Target, a 4'-phosphopantetheinyl transferase family protein from Candidatus Faecousia sp.: MRCAVLDIRTVTAAELARWETAAEPERRARWQQFRRPDDRARSICADHLARTLLREAGAQTPVIRVGRNGKPYVPDGPDFNCSHSGNFVCCAVHGGPVGIDLEARRPVRAALAARICTPEELVFTAPGGRFDSLRFLQLWTAKEAWVKYTGEGLGVDFRTLPAAAADGLHETLFGRRLEQTVTEDYVLSVVYDAV

Starting nanobody, numbered sequentially along the chain: QVQLQESGGGLVQAGGSLRLSCAASGRTFSIQTMGWFRQAPGKEREFVAAVRWSGGSTYNADSVKGRFTISRDNAKNTVSLQMNSLKPEDTAVYYCAASLFETLTLGYFEYWGQGTQVTVSS

Predicted starting complex, target first:
């Protein structure tokens, strides 16, 4: 599994334009539908990051297609998945299925916890009885990465996805590897089959 | 804070069409997803459709697939639901919802409108 994060503030307008024109017509058409420049920039940056990781994984000239639900893929290539939040974009590439989710760190309302947490996870999000937005984002990104890994559609109940015990995040979810990175700026979770 | 306001509800005959709109105001920059839910009398609120704010990717419940189309309107803070081929079972209060999370799950939407009544007569 290969993974990378990019801060879009480090990318110039000339770089964005070059990456946009190098993509397939279908990808360019989607980007022209964005109304906010930052939304377009994040999507172009994620595409460039995915192509970079795919080439490093041996896909020399990856052709990125878009599925019915808007998920990008490479026909007959390694799996990849991208995410973005705030100023950050990320991508993971793997020989088998992979899911990735990134959330910029921010305050989150405690009421969200009851809707996505197992009973043990409710304890995990409130160490010493106080709700912790970072711990909530750790659970959220783990569960979202799982949903992206499986390709499950709408209707997944996050309360059925036990990502943590009361005292800590699990290293696996249903026998799949769960890797997490926490920085001052974001939380990143990747789900993949290591075996 | 985000505030959501629905419009466009009303009474329509079976087989007819309605277009719902939802305007978002306040701190809308953090919205990643907007969608529609509905609640019929005596039933739980159910998901109808959602669209990603940045990419236009859409999701529809199976019960409305092919009949309802969610779209982002010309105003970047507005989302619409075009409802075609309406059936009496589509009668409900329709709620606009917004989420700060990138992906579409039924797990959570943080902001809700007041709802607009849609009534489909036989």

All structures and binding outcomes here are computed predictions, not experimental measurements.

## Trial 1: L104D

Binder L104, in CDR3, only grazes target E144 and L154. With L104D, predicted affinity is lower, and the starting design remains the running best. The variant has no reliable pose. A short carboxylate may be hard to accommodate between an acidic and a hydrophobic neighbor.

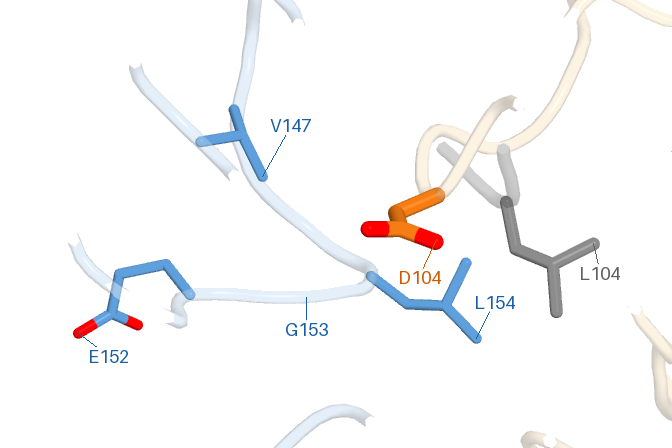
L104D beside target V147, E152, G153 and L154, with the old side chain gray, the new one orange and target residues blue. Each close-up shows one of several predicted models, with close polar atoms joined by dashes; the discussion ignores those that don't recur across predictions.

## Trial 2: F29K+L106R+Y111K

Binder F29 (CDR1) brushes target R36, while in CDR3, L106 rests on target L154 and G155 and Y111 brushes target R109. The calculation disfavors the combination and cannot place it confidently. Adding positive charges near two target arginines and a nonpolar patch could be costly, but no single mutation can be blamed.

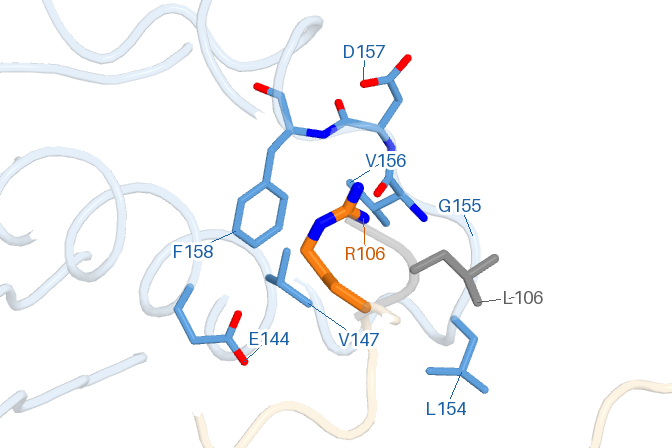
L106R, overlaid on the earlier pose, with target L154, G155, V156 and F158.

## Trial 3: L104I

Binder L104 has only marginal contact with target E144 and L154. L104I scores above the starting design and becomes the running best. The isoleucine packs against target G153 and L154, suggesting that branching nearer the backbone fits this loop better while keeping the side chain hydrophobic.

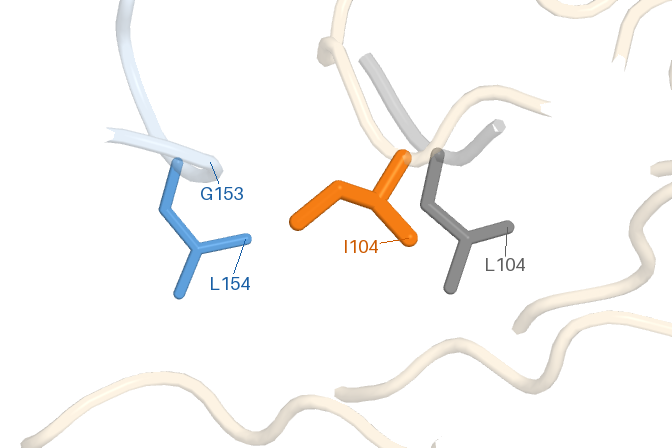
L104I with target G153 and L154.

## Trial 4: I104Y

Binder I104 sits against target G153 and L154. I104Y scores level with the running best and is not kept. The tyrosine lies against target V147 and K148 instead, with a backbone hydrogen bond to target E144. Binder E102 also gains a hydrogen bond to target H84, and binder Y111 settles on target R109. The gains may simply offset the lost loop packing.

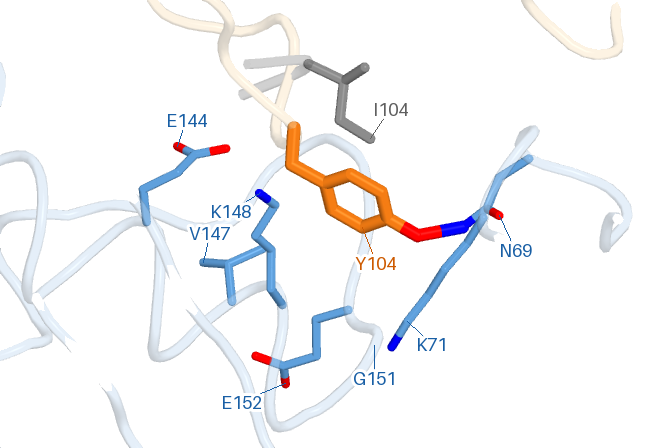
I104Y with target E144, V147, K148 and E152.

## Trial 5: F101M+L106Q+Y108M

In CDR3, binder F101 is surrounded by target E103, R106, F136, L137 and W140, and binder L106 now only skims target L154 and G155. Binder Y108 lies on target I116, W140 and F158, hydrogen bonding to the backbone of F158. The triple mutant is computed to be strongly unfavorable, and its placement is uncertain. Flexible methionines may substitute poorly for two rings around target W140, though L106Q could also contribute.

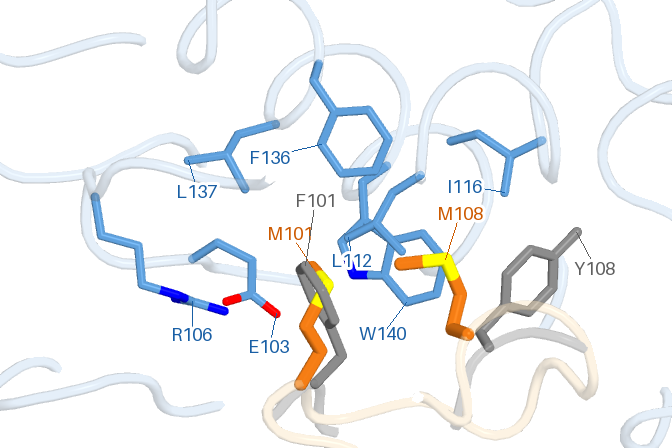
F101M and Y108M with target I116, F136, L137 and W140.

## Trial 6: W53Q+T103F+Y108R

Binder W53 (CDR2) leans on target R36. Binder T103 (CDR3) touches target W140 and hydrogen bonds to E144, while binder Y108 covers target I116, W140 and F158. Predicted affinity is far lower, with no dependable pose. Phenylalanine cannot make threonine's side-chain hydrogen bond, and arginine brings charge to a hydrophobic patch. Either could matter, as could losing the tryptophan.

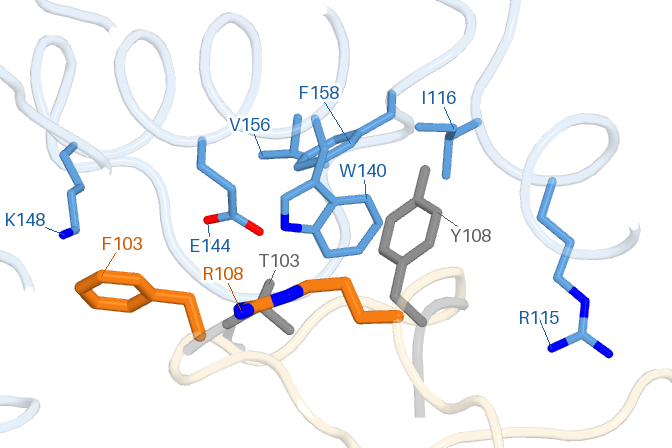
Y108R and T103F with target I116, W140, E144 and F158.

## Trial 7: F101L+G107E+Y108S

Binder F101 and Y108 both contact target W140, and binder G107 lightly touches target R115. This set scores far below the running best, and the complex is unresolved. Both rings shrink while the loop loses a flexible glycine, and these effects cannot be separated.

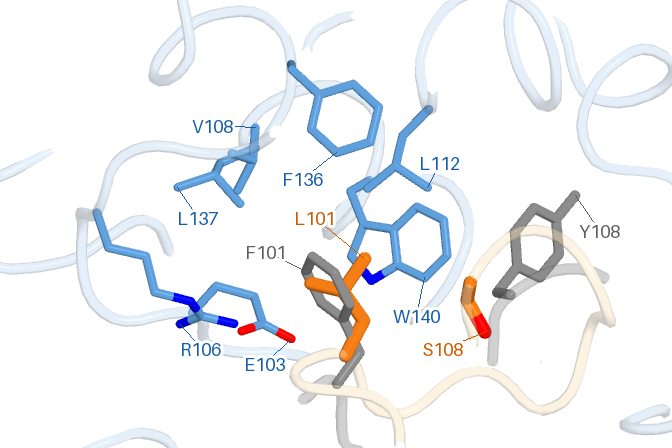
F101L and Y108S with target L112, F136, L137 and W140.

## Trial 8: F29Q+R52E+T105I

Binder F29 makes a backbone hydrogen bond to target R36, binder R52 (CDR2) lies near the like-charged target K148, and binder T105 (CDR3) rests on target F158. The variant is inferior by the score and lacks a trustworthy pose. Reversing the charge at 52 might be expected to help, but any benefit could be outweighed by the other two mutations.

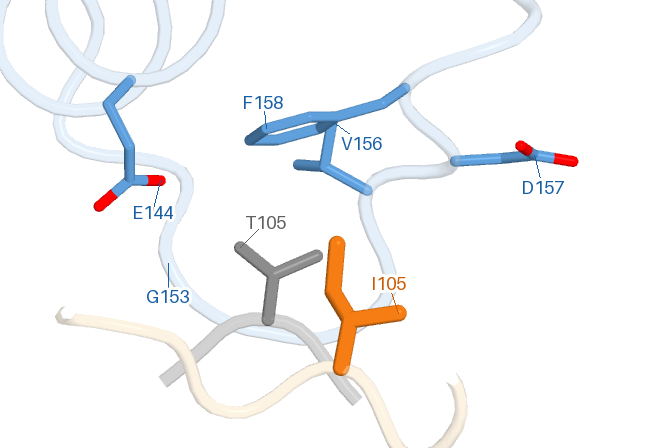
T105I, overlaid on the earlier pose, with target V156, D157 and F158.

## Trial 9: S54N

Binder S54, in CDR2, hydrogen bonds to target H84. S54N is disfavored by the calculation, which finds no convincing arrangement for it. Asparagine can also form hydrogen bonds, so its greater size or different geometry is the likelier problem.

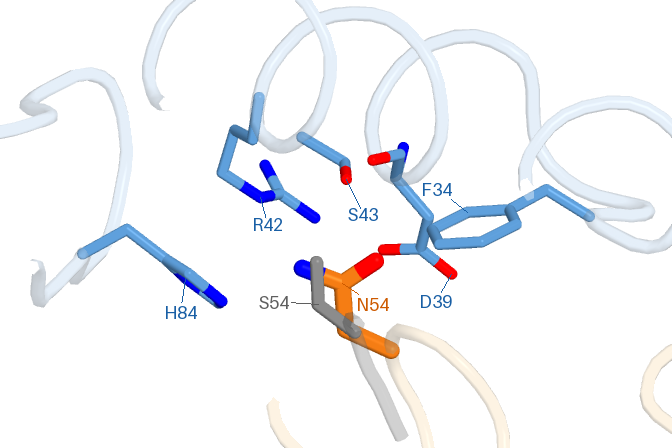
S54N with target F34, D39, R42 and H84.

## Trial 10: I104E

Binder I104 contacts target G153 and L154. Predicted affinity is about unchanged with I104E, so isoleucine stays. The glutamate packs on target V147, and its backbone hydrogen bonds to target E144 and the backbone of L154. Binder L106 also regains its packing on target L154. These contacts may compensate for the like charge of nearby E144. Negative charge alone therefore seems not to explain L104D, whose shorter side chain offers less to pack.

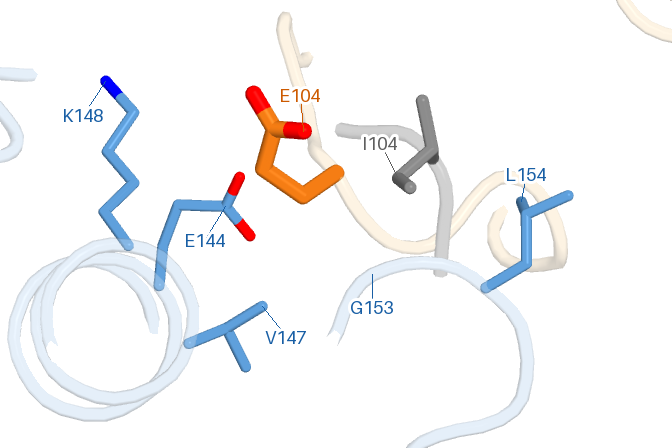
I104E with target E144, V147, K148 and L154.

## Trial 11: W53R+I104Y+Y108G

Binder W53 rests on target R36, binder I104 on target G153 and L154, and binder Y108 on target I116, W140 and F158. The combination is favored by the calculation, and all three mutations enter the running best.

Binder R53 packs against target D39 and forms a salt bridge with it, despite the nearby positive charges of target R36 and R42. Binder Y104 only grazes target L154, G108 only grazes target W140, and binder Y59 gains packing on target L154. The salt bridge is a plausible benefit, and glycine may relax CDR3, but neither is tested alone. The ring at 108 is dispensable here, which weakens the case for blaming its loss in trials 5 to 7.

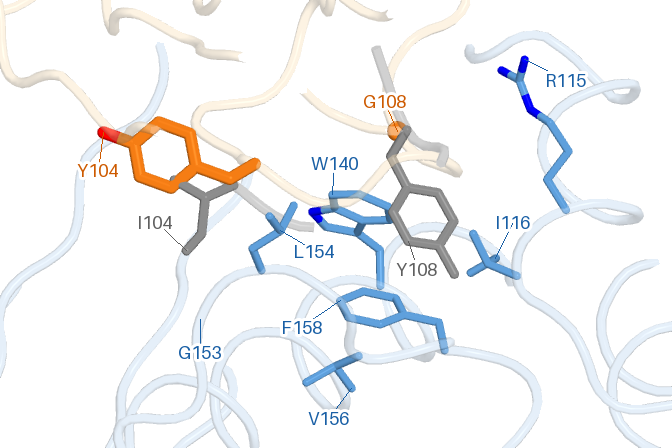
Y108G and I104Y with target I116, W140, L154 and F158.

## Trial 12: F101I

Binder F101 nestles among target E103, F136, L137 and W140. F101I alone gives a far lower predicted affinity and no credible pose. Hydrophobicity seems insufficient at this site, where a broad, flat ring probably fits the aromatic neighbors better. Losing that ring could also account for trials 5 and 7.

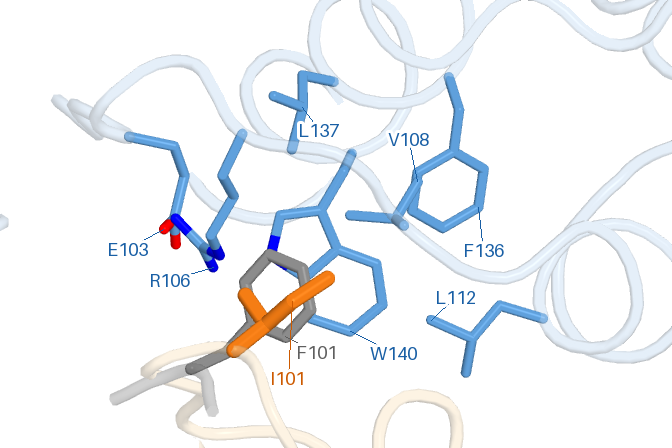
F101I with target E103, F136, L137 and W140.

## Trial 13: S54L+Y59N+F101V

In CDR2, binder S54 lightly contacts target F34, D39 and H84, and binder Y59 lies on target L154. Binder F101 occupies the site beside target W140. The variant is far inferior by the score and cannot be positioned with confidence. Given F101I, the still smaller valine is a likely cause, though added bulk at 54 and the lost ring at 59 may contribute.

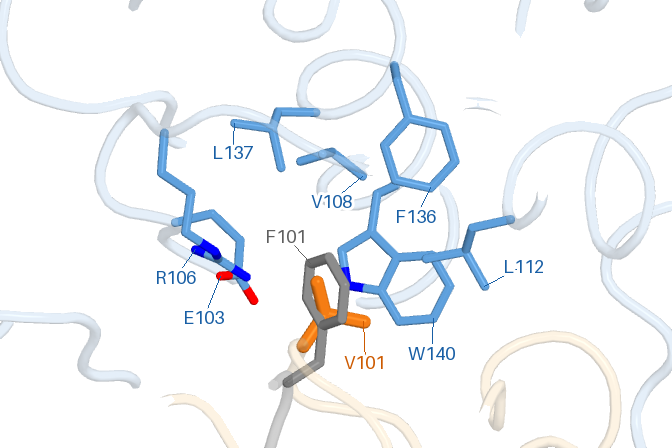
F101V with target E103, F136, L137 and W140.

## Trial 14: E110D

Binder E110, in CDR3, touches target L112 and makes a backbone hydrogen bond to target R109. E110D is computed to be favorable and joins the running best. Aspartate keeps both contacts. Elsewhere, binder Y59 gains packing on target G153, and binder Y104 packs on target E144 and hydrogen bonds to it through its backbone, while binder T103 loses its bond to E144. The local contacts do not explain the gain, but the shorter side chain may let CDR3 settle differently.

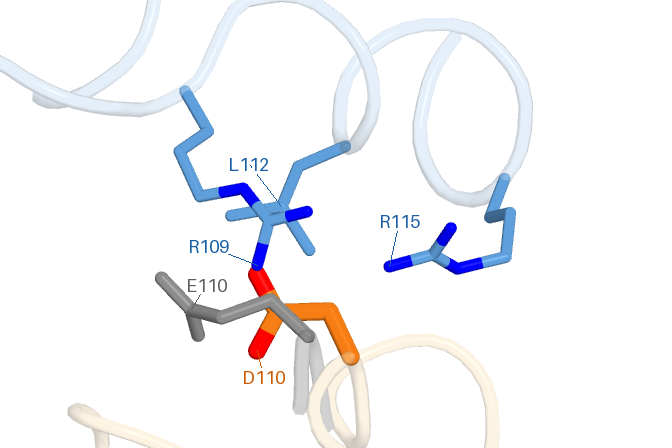
E110D with target R109, L112 and R115.

## Trial 15: Y111W

Binder Y111 lies against target R109. Y111W scores far below the running best and is dropped. The tryptophan makes only slight contact with R109. Binder Y104 loses its contacts with target E144 and V147 and moves onto target L154, while binder T103 recovers its hydrogen bond to E144. The larger ring appears to fit poorly and disturb the rest of CDR3.

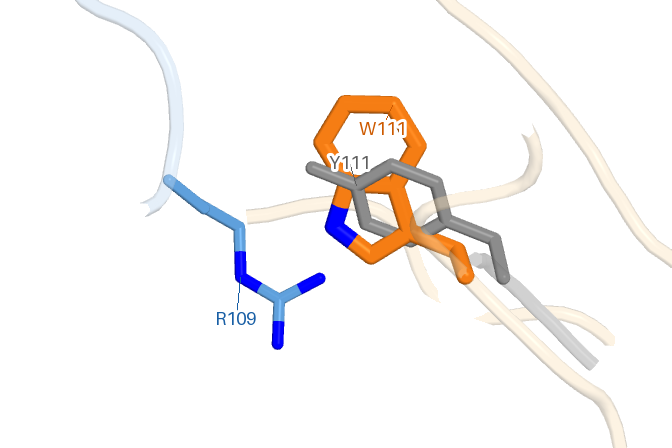
Y111W with target R109.

## What the predictions favor

The best design overall comes from trial 14 and carries W53R+L104Y+Y108G+E110D relative to the start. It scores far above the starting nanobody, with a confidently predicted interface.

Final sequence: QVQLQESGGGLVQAGGSLRLSCAASGRTFSIQTMGWFRQAPGKEREFVAAVRRSGGSTYNADSVKGRFTISRDNAKNTVSLQMNSLKPEDTAVYYCAASLFETYTLGGFDYWGQGTQVTVSS

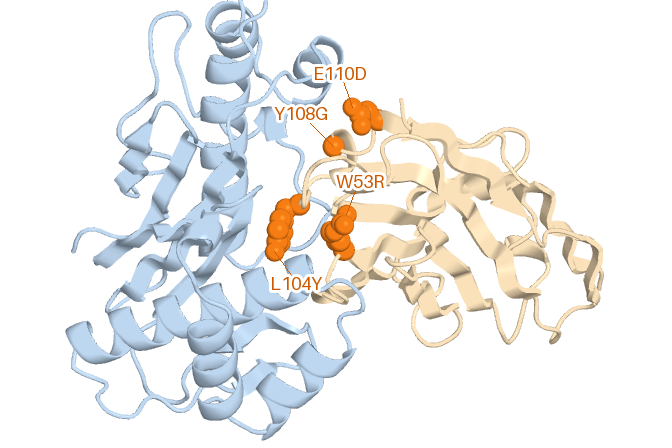
The final complex, with the target pale blue, the binder pale orange and side chains that differ from the start as orange spheres.

CDR3 carries most of the modelled interface. The predictions favor phenylalanine at binder 101, against target E103, L137 and W140. Binder T103 and T105 also pack on W140, and T105 reaches target F158 and hydrogen bonds to the backbone of V156. Binder F47, Y59 and L106 supply nonpolar surface around target L154. These five supporting residues are never changed alone, so their requirements are less certain.

Binder 104 accepts isoleucine, tyrosine or glutamate, which pack on either the target L154 loop or the helix bearing V147. Near the end of CDR3, the predictions favor aspartate over glutamate at 110 and tyrosine over tryptophan at 111, both beside target R109. Binder G107 adds a backbone hydrogen bond to target R115, and glycine suffices at 108.

Outside CDR3, the favored design keeps a small serine at binder 54, against target F34, and has two salt bridges: binder R53 to target D39, and framework D73 to target R35. The evidence for R53 and G108 comes only from a combined change.

The clearest things to avoid, by these predictions, are an aliphatic replacement for binder F101 and tryptophan at 111, followed by aspartate at 104 and asparagine at 54.